A protein surface that mixes charged and oily side chains poses a double problem: a binder must cover the nonpolar patches while giving each nearby charge a tolerable neighbour. The site on this DUF1810 domain-containing protein from Weissella was of that kind, and a minibinder of 66 residues was mutated against it. All structures were computed, and every change in binding described here was predicted rather than measured.

The target sequence was: MDEALANDIKRFILAQDEANSFQTAVDELTAGKKDSHWMWWVFPQLRALGTSERAVYYGLADVDEARAYLANDTLQERLLKVTNIVLGLTTTDIEAVFGDVDARKLQAAWTLFEAVATDKTPFATGLDRYFDGERHSATLAEI

The starting binder, and first running best, was: SEEERETYRREGRRLLYHIAERLGMSPELAAELRAKVEEGNLEFFRFLIRAFKALPPEDDDDSESQ

Folding the sequences together gives this model.
Amino acid sequence: MDEALANDIKRFILAQDEANSFQTAVDELTAGKKDSHWMWWVFPQLRALGTSERAVYYGLADVDEARAYLANDTLQERLLKVTNIVLGLTTTDIEAVFGDVDARKLQAAWTLFEAVATDKTPFATGLDRYFDGERHSATLAEI
Amino acid sequence: SEEERETYRREGRRLLYHIAERLGMSPELAAELRAKVEEGNLEFFRFLIRAFKALPPEDDDDSESQ
Repeated sequence: MDEALANDIKRFILAQDEANSFQTAVDELTAGKKDSHWMWWVFPQLRALGTSERAVYYGLADVDEARAYLANDTLQERLLKVTNIVLGLTTTDIEAVFGDVDARKLQAAWTLFEAVATDKTPFATGLDRYFDGERHSATLAEI
Repeated sequence: SEEERETYRREGRRLLYHIAERLGMSPELAAELRAKVEEGNLEFFRFLIRAFKALPPEDDDDSESQ
């Protein structure tokens, strides 16, 4: 069966709740260093950007699913919470916080959510502060 | 609720598909776990999430932090 077309937005909440993964992300980002594996379901990116099982399952299918993500009150609140924690860090060296690869995933996520959000400000601010205003080109090419 | 159980069944089938493929699971074991998925049980579904999260990365797209 082709797994790629499932649009149950609740999969993100379920991943975030399992083993307190969302709280772990909050704690690590507040401390200024990502140490464990939560990127795919806390800062999701478009499915087209990856080929792995996690990229397929936790990838957002398109801009409509990104909008559905933000339309879910819990997911919106959580995304804004972790975004605001990152915006509050004193360093501007985002690769020191996330590592090189996950910093790219952060850029991709903020680019996507900026494109679909009614209030773009938190995502645009993050892109300006940590990525010199550069949007993630592969994400832009897919929307 | 029944809606929640249907979510667990649908998402559980998807998670199990990936886990079984990645681990090269025997058809007999996969069939047993598929039957368990269809019960719609939350605790089994949580186990599948945990197992899926723990799969090793396949390439840099799935890279974990150092």

The first candidate combined L to F at position 15, Y to F at position 17 and F to Y at position 52, and was predicted to bind worse. Binder L15 had rested against target Y57, and F52 against target E53, R54, Y57 and Y58, while binder Y17 had no steady partner. No reliable pose emerged, and the loss could not be assigned to one mutation.

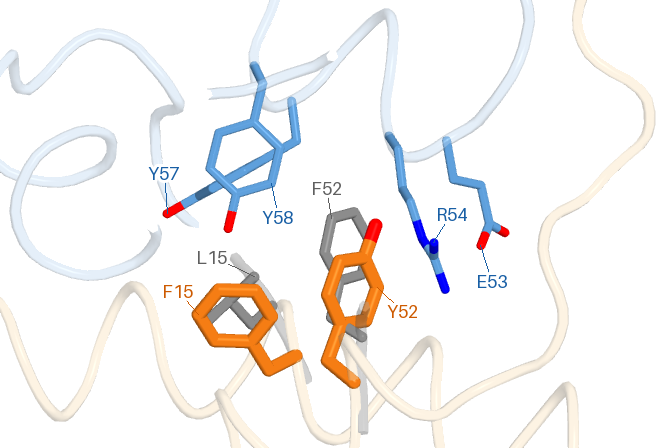
F to Y at position 52 and L to F at position 15, with old side chains gray, new ones orange, and target E53, R54, Y57 and Y58 blue. Each close-up shows one of several predicted models, with close polar atoms joined by dashes; only those that persist from model to model count as bonds in the text.

Mutating E to R at position 11 was expected to reduce affinity. This glutamate in the first helix had hydrogen-bonded to target Y57 while lying close to the like charge of target D8. Arginine might have paired with that aspartate, but gave no dependable pose; its length, or repulsion from nearby target R11, may have interfered.

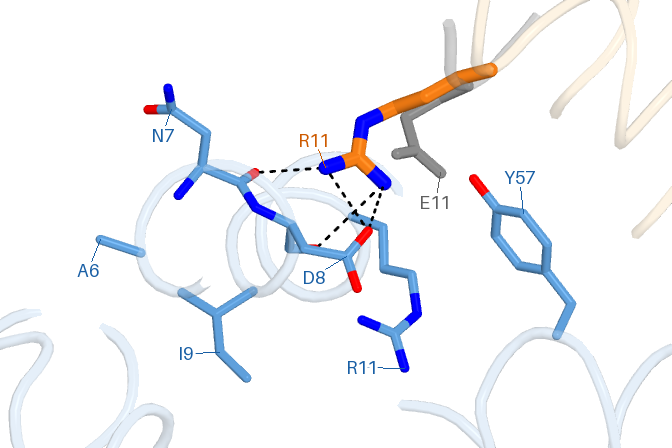
E to R at position 11, with target D8, R11 and Y57.

With E to N at position 64, predicted binding was essentially unchanged. The glutamate, in the binder's tail, had hydrogen-bonded to target H37, whereas asparagine found no lasting partner. That bond apparently contributed little.

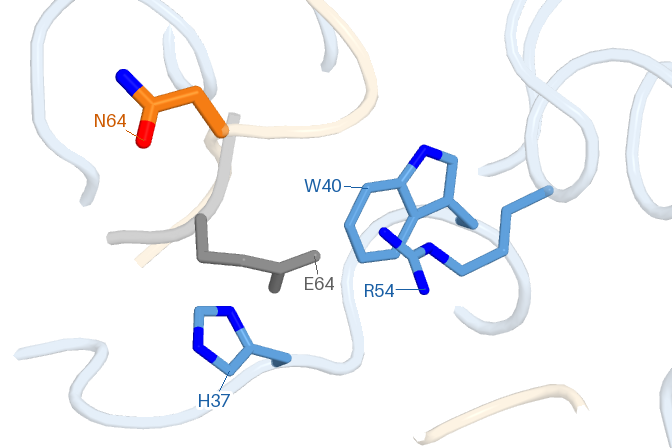
E to N at position 64, with target H37, W40 and R54.

The candidate carrying S to W at position 65 was predicted to bind about as well as the running best. The pose shifted, and this tail position exchanged a hydrogen bond to target K34 for packing against target L49, R104, K105, A108 and H136. The broader contact brought no evident benefit.

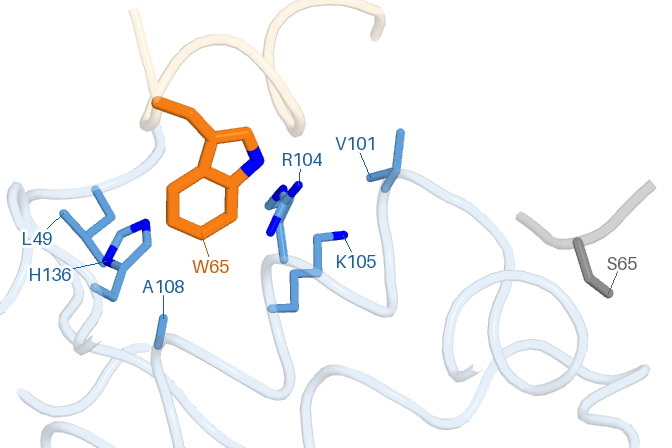
S to W at position 65, with the old binder laid onto the new pose beside target L49, R104, K105 and H136.

Together, F to W at position 52, D to G at position 62 and S to I at position 63 gave a candidate predicted to bind more weakly. In the tail, S63 had touched target V101 and D62 had lacked a steady contact. The variant could not be placed with confidence. Tryptophan may have crowded the space around target Y57 and Y58, but its effect was not isolated.

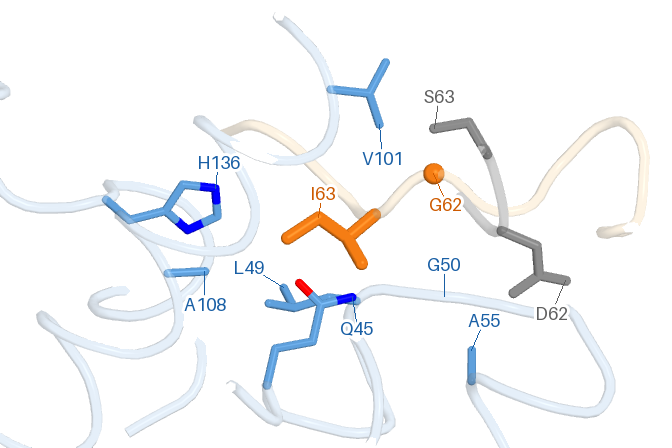
S to I at position 63 and D to G at position 62, laid onto the earlier pose near target Q45, L49 and V101.

Changing S to E at position 65 left the expected affinity about the same. Glutamate could in principle have formed a salt bridge with target K34, serine's former partner, but it only grazed that lysine and target S36.

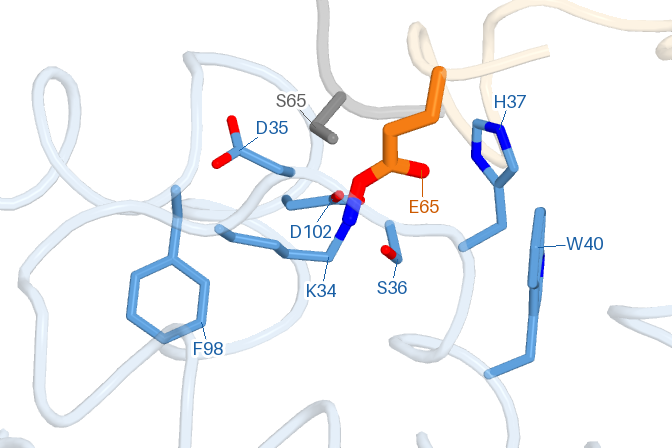
S to E at position 65, with target K34, S36 and H37.

D to T at position 61 made no appreciable difference to predicted binding. This tail residue traded a glancing contact with target W40 for equally faint ones with target V101 and K105, while binder E58 settled against target S52.

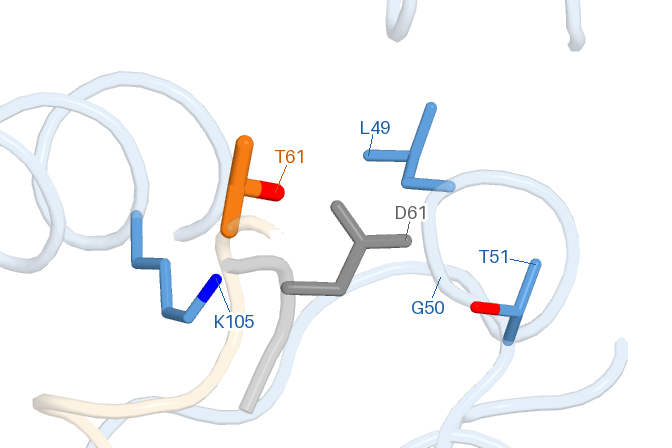
D to T at position 61, with target L49, G50, T51 and K105.

A candidate joining R to K at position 14, R to I at position 46 and F to Y at position 52 was predicted to bind worse. Binder R14 had lain against target Y57, while R46 had only brushed target E18. There was no trustworthy pose to inspect. Tyrosine at binder position 52 had now appeared in two unfavourable combinations, suggesting, without proving, that its hydroxyl fitted poorly.

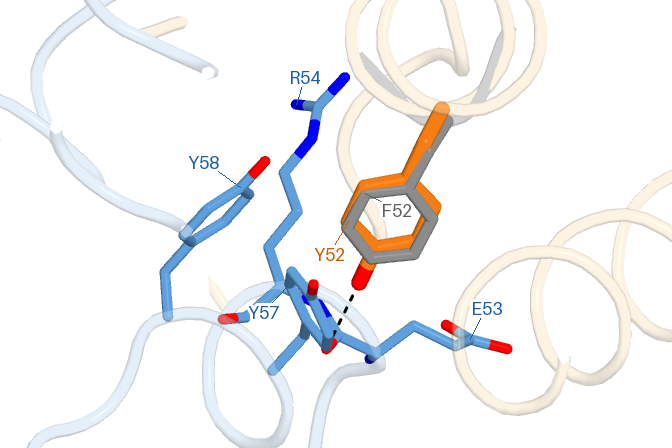
F to Y at position 52, with target E53, R54, Y57 and Y58.

I to A at position 49 was expected to reduce affinity. From the third helix, isoleucine had packed against target L14 and E18. The alanine variant had no well-defined placement, perhaps because a lone methyl group could not cover this patch.

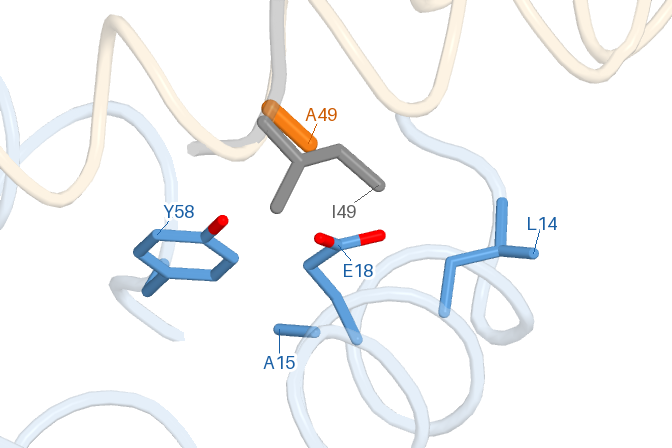
I to A at position 49, with target L14, A15, E18 and Y58.

Predicted binding held steady after L to D at position 55. This loop residue had met target R54 through its backbone; in a shifted pose, aspartate formed a salt bridge with that arginine and touched target H37. Binder D60 also paired with target R54, but binder R22 lost its salt bridge to target E53, so the changes may have cancelled. The starting design remained the running best.

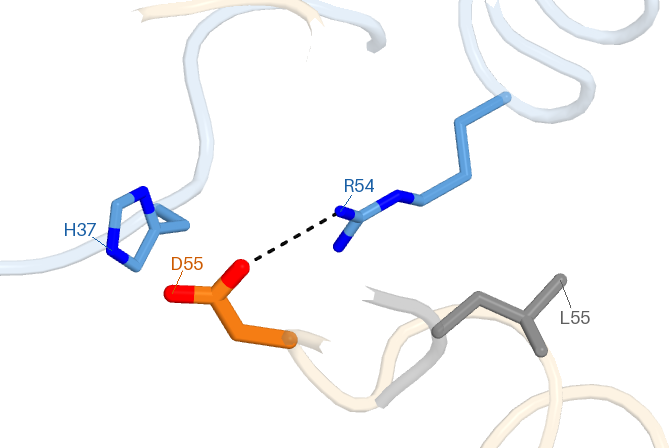
L to D at position 55, with the old binder laid onto the new pose beside target H37 and R54.

With E to S at position 58, the binder was predicted to bind more tightly. The loop glutamate had sat near target E53, acid against acid, whereas the small, neutral serine scarcely reached it. Relief of that repulsion plausibly outweighed the loss of a salt bridge between binder R50 and target E18. This candidate became the running best.

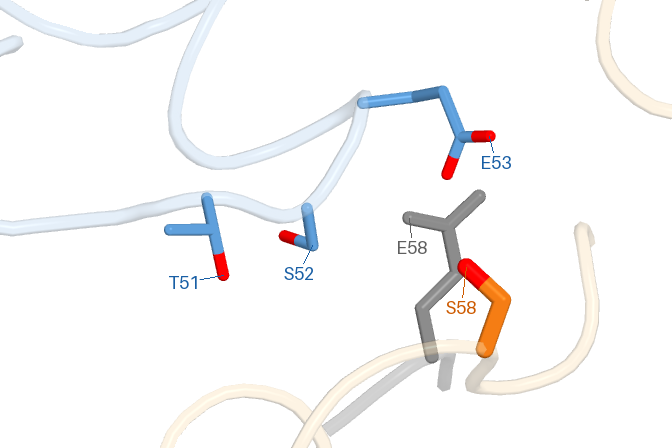
E to S at position 58, with target T51, S52 and E53.

H to F at position 18 was expected to leave affinity much as it was. In the first helix, histidine had packed against target E53 and Y57, and phenylalanine lay against target E53 and V56. Either flat ring seemed adequate, and histidine was retained.

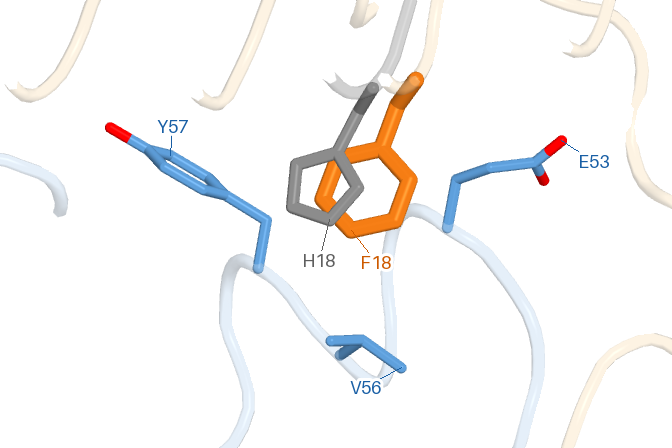
H to F at position 18, with target E53, V56 and Y57.

The mutation P to E at position 57 was neutral for predicted binding. The loop proline had made only marginal contact with target R54, while glutamate hydrogen-bonded to target H37. Such bonds compete with water and often yield little, and this one was not carried forward.

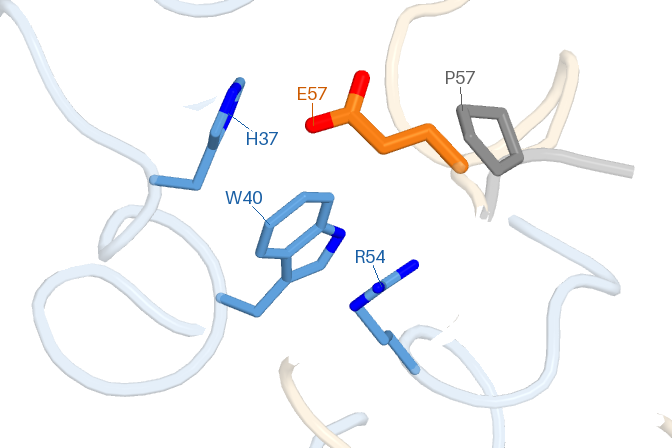
P to E at position 57, with target H37, W40 and R54.

E to Q at position 11 was expected to enhance affinity greatly. Glutamine kept the hydrogen bond to target Y57, packed against that ring, and replaced the repulsion from target D8 with a hydrogen bond. Binder T7 also gained contact with target N7. The amide probably suited this spot because it preserved glutamate's reach and could donate a hydrogen bond without arginine's bulk or charge. The candidate became the running best.

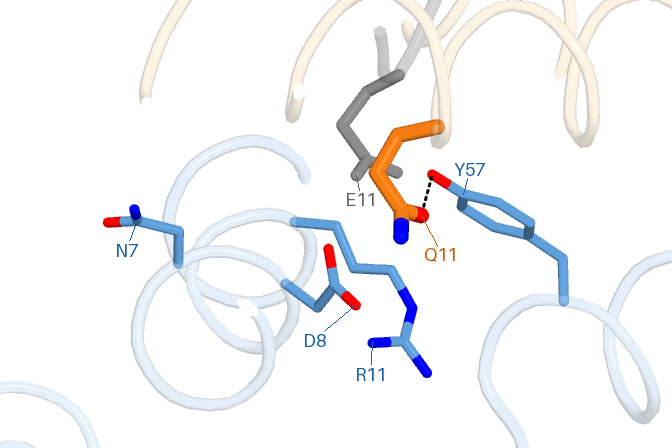
E to Q at position 11, with target N7, D8, R11 and Y57.

Combining Q to N at position 11, R to T at position 46 and K to Y at position 53 produced a candidate predicted to bind far more weakly. Binder K53 had bonded to the backbone of target A15 and E18, paired with the latter's charge and touched target W41; binder R46 had hardly reached target L14. No credible pose was obtained. Asparagine may have been too short to link target D8 and Y57, or tyrosine too bulky, but the effects could not be separated.

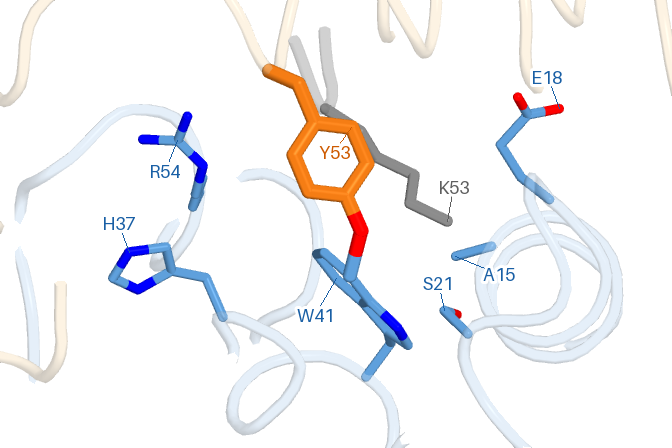
K to Y at position 53, with target A15, E18, W41 and R54.

The candidate with I to T at position 49, K to I at position 53 and E to D at position 64 was predicted to bind better. Threonine, branched like the isoleucine it replaced, kept contact with target L14 and added A15. Binder I53 gave up lysine's polar side-chain bonds but packed against target A15, E18, W41 and now Y58, while binder R46 and R50 formed salt bridges with target E18. In the tail, where E64 had only skimmed target V101, D64 hydrogen-bonded to target W40, S52 and the backbone of T51 and S52. No mutation could be credited alone, and all three entered the running best.

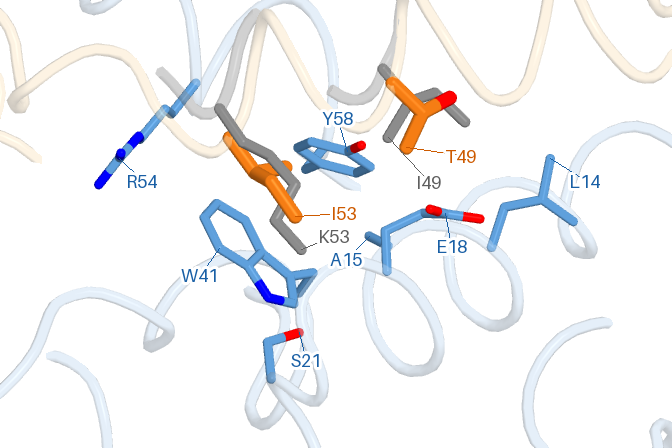
K to I at position 53 and I to T at position 49, with target L14, A15, E18, W41 and Y58.

S to A at position 65 left predicted binding about level. Alanine lost the hydrogen bond to target Q45 but still packed there, and the backbone bonds to target L49 and H136 survived. The hydroxyl appeared dispensable, although serine was kept.

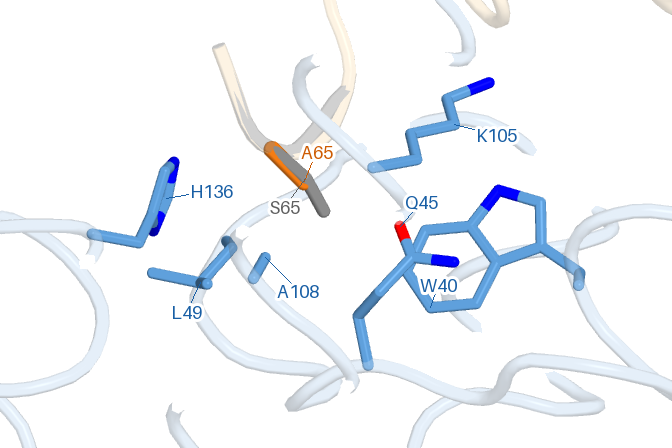
S to A at position 65, with target Q45, L49 and H136.

After F to Q at position 52, the binder was predicted to bind far worse. Glutamine hydrogen-bonded to target Y58 and, through its backbone, to target R54, but lost phenylalanine's packing against target E53, R54 and Y57. Binder I53 also parted from target Y58, and binder D64 lost its hydrogen bond to target W40. Polar bonds apparently could not substitute for the ring's broad nonpolar face, and the mutation was dropped.

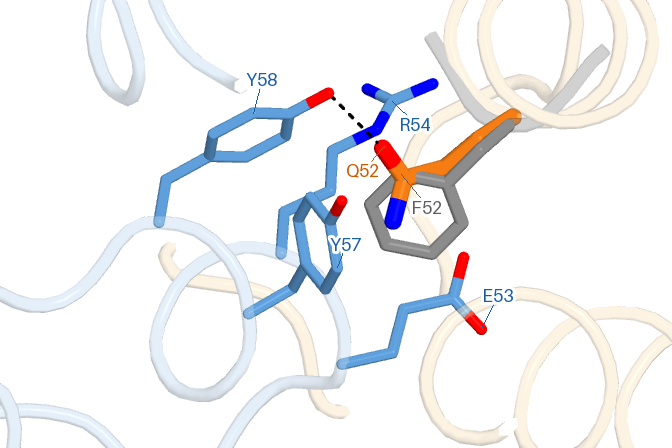
F to Q at position 52, with target E53, R54, Y57 and Y58.

The best design overall carried Q11, T49, I53, S58 and D64, and was predicted to bind far more tightly than the start, through a confidently modelled interface. Its sequence was: SEEERETYRRQGRRLLYHIAERLGMSPELAAELRAKVEEGNLEFFRFLTRAFIALPPSDDDDSDSQ

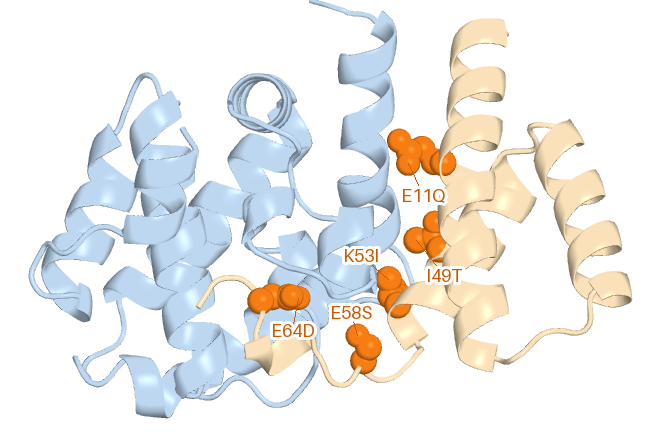
The final complex, with the target pale blue, the binder pale orange, and side chains that differ from the start as orange spheres.

The predictions favoured a binder whose first and third helices closed around target Y57 and Y58. The clearest preferences were phenylalanine at binder position 52, neutral glutamine at position 11 beside target D8, and small, uncharged serine at position 58 near target E53. Branched side chains at binder positions 49 and 53 and aspartate at 64 were favoured as a group, with binder arginines pairing with target D8, E18 and E53. Position 18 accepted either ring tested, and extra loop or tail contacts alone brought little. The predictions argued against placing acids beside the target's acids at binder positions 11 and 58, against arginine at 11 or alanine at 49, and against trading the ring at 52 for a polar side chain.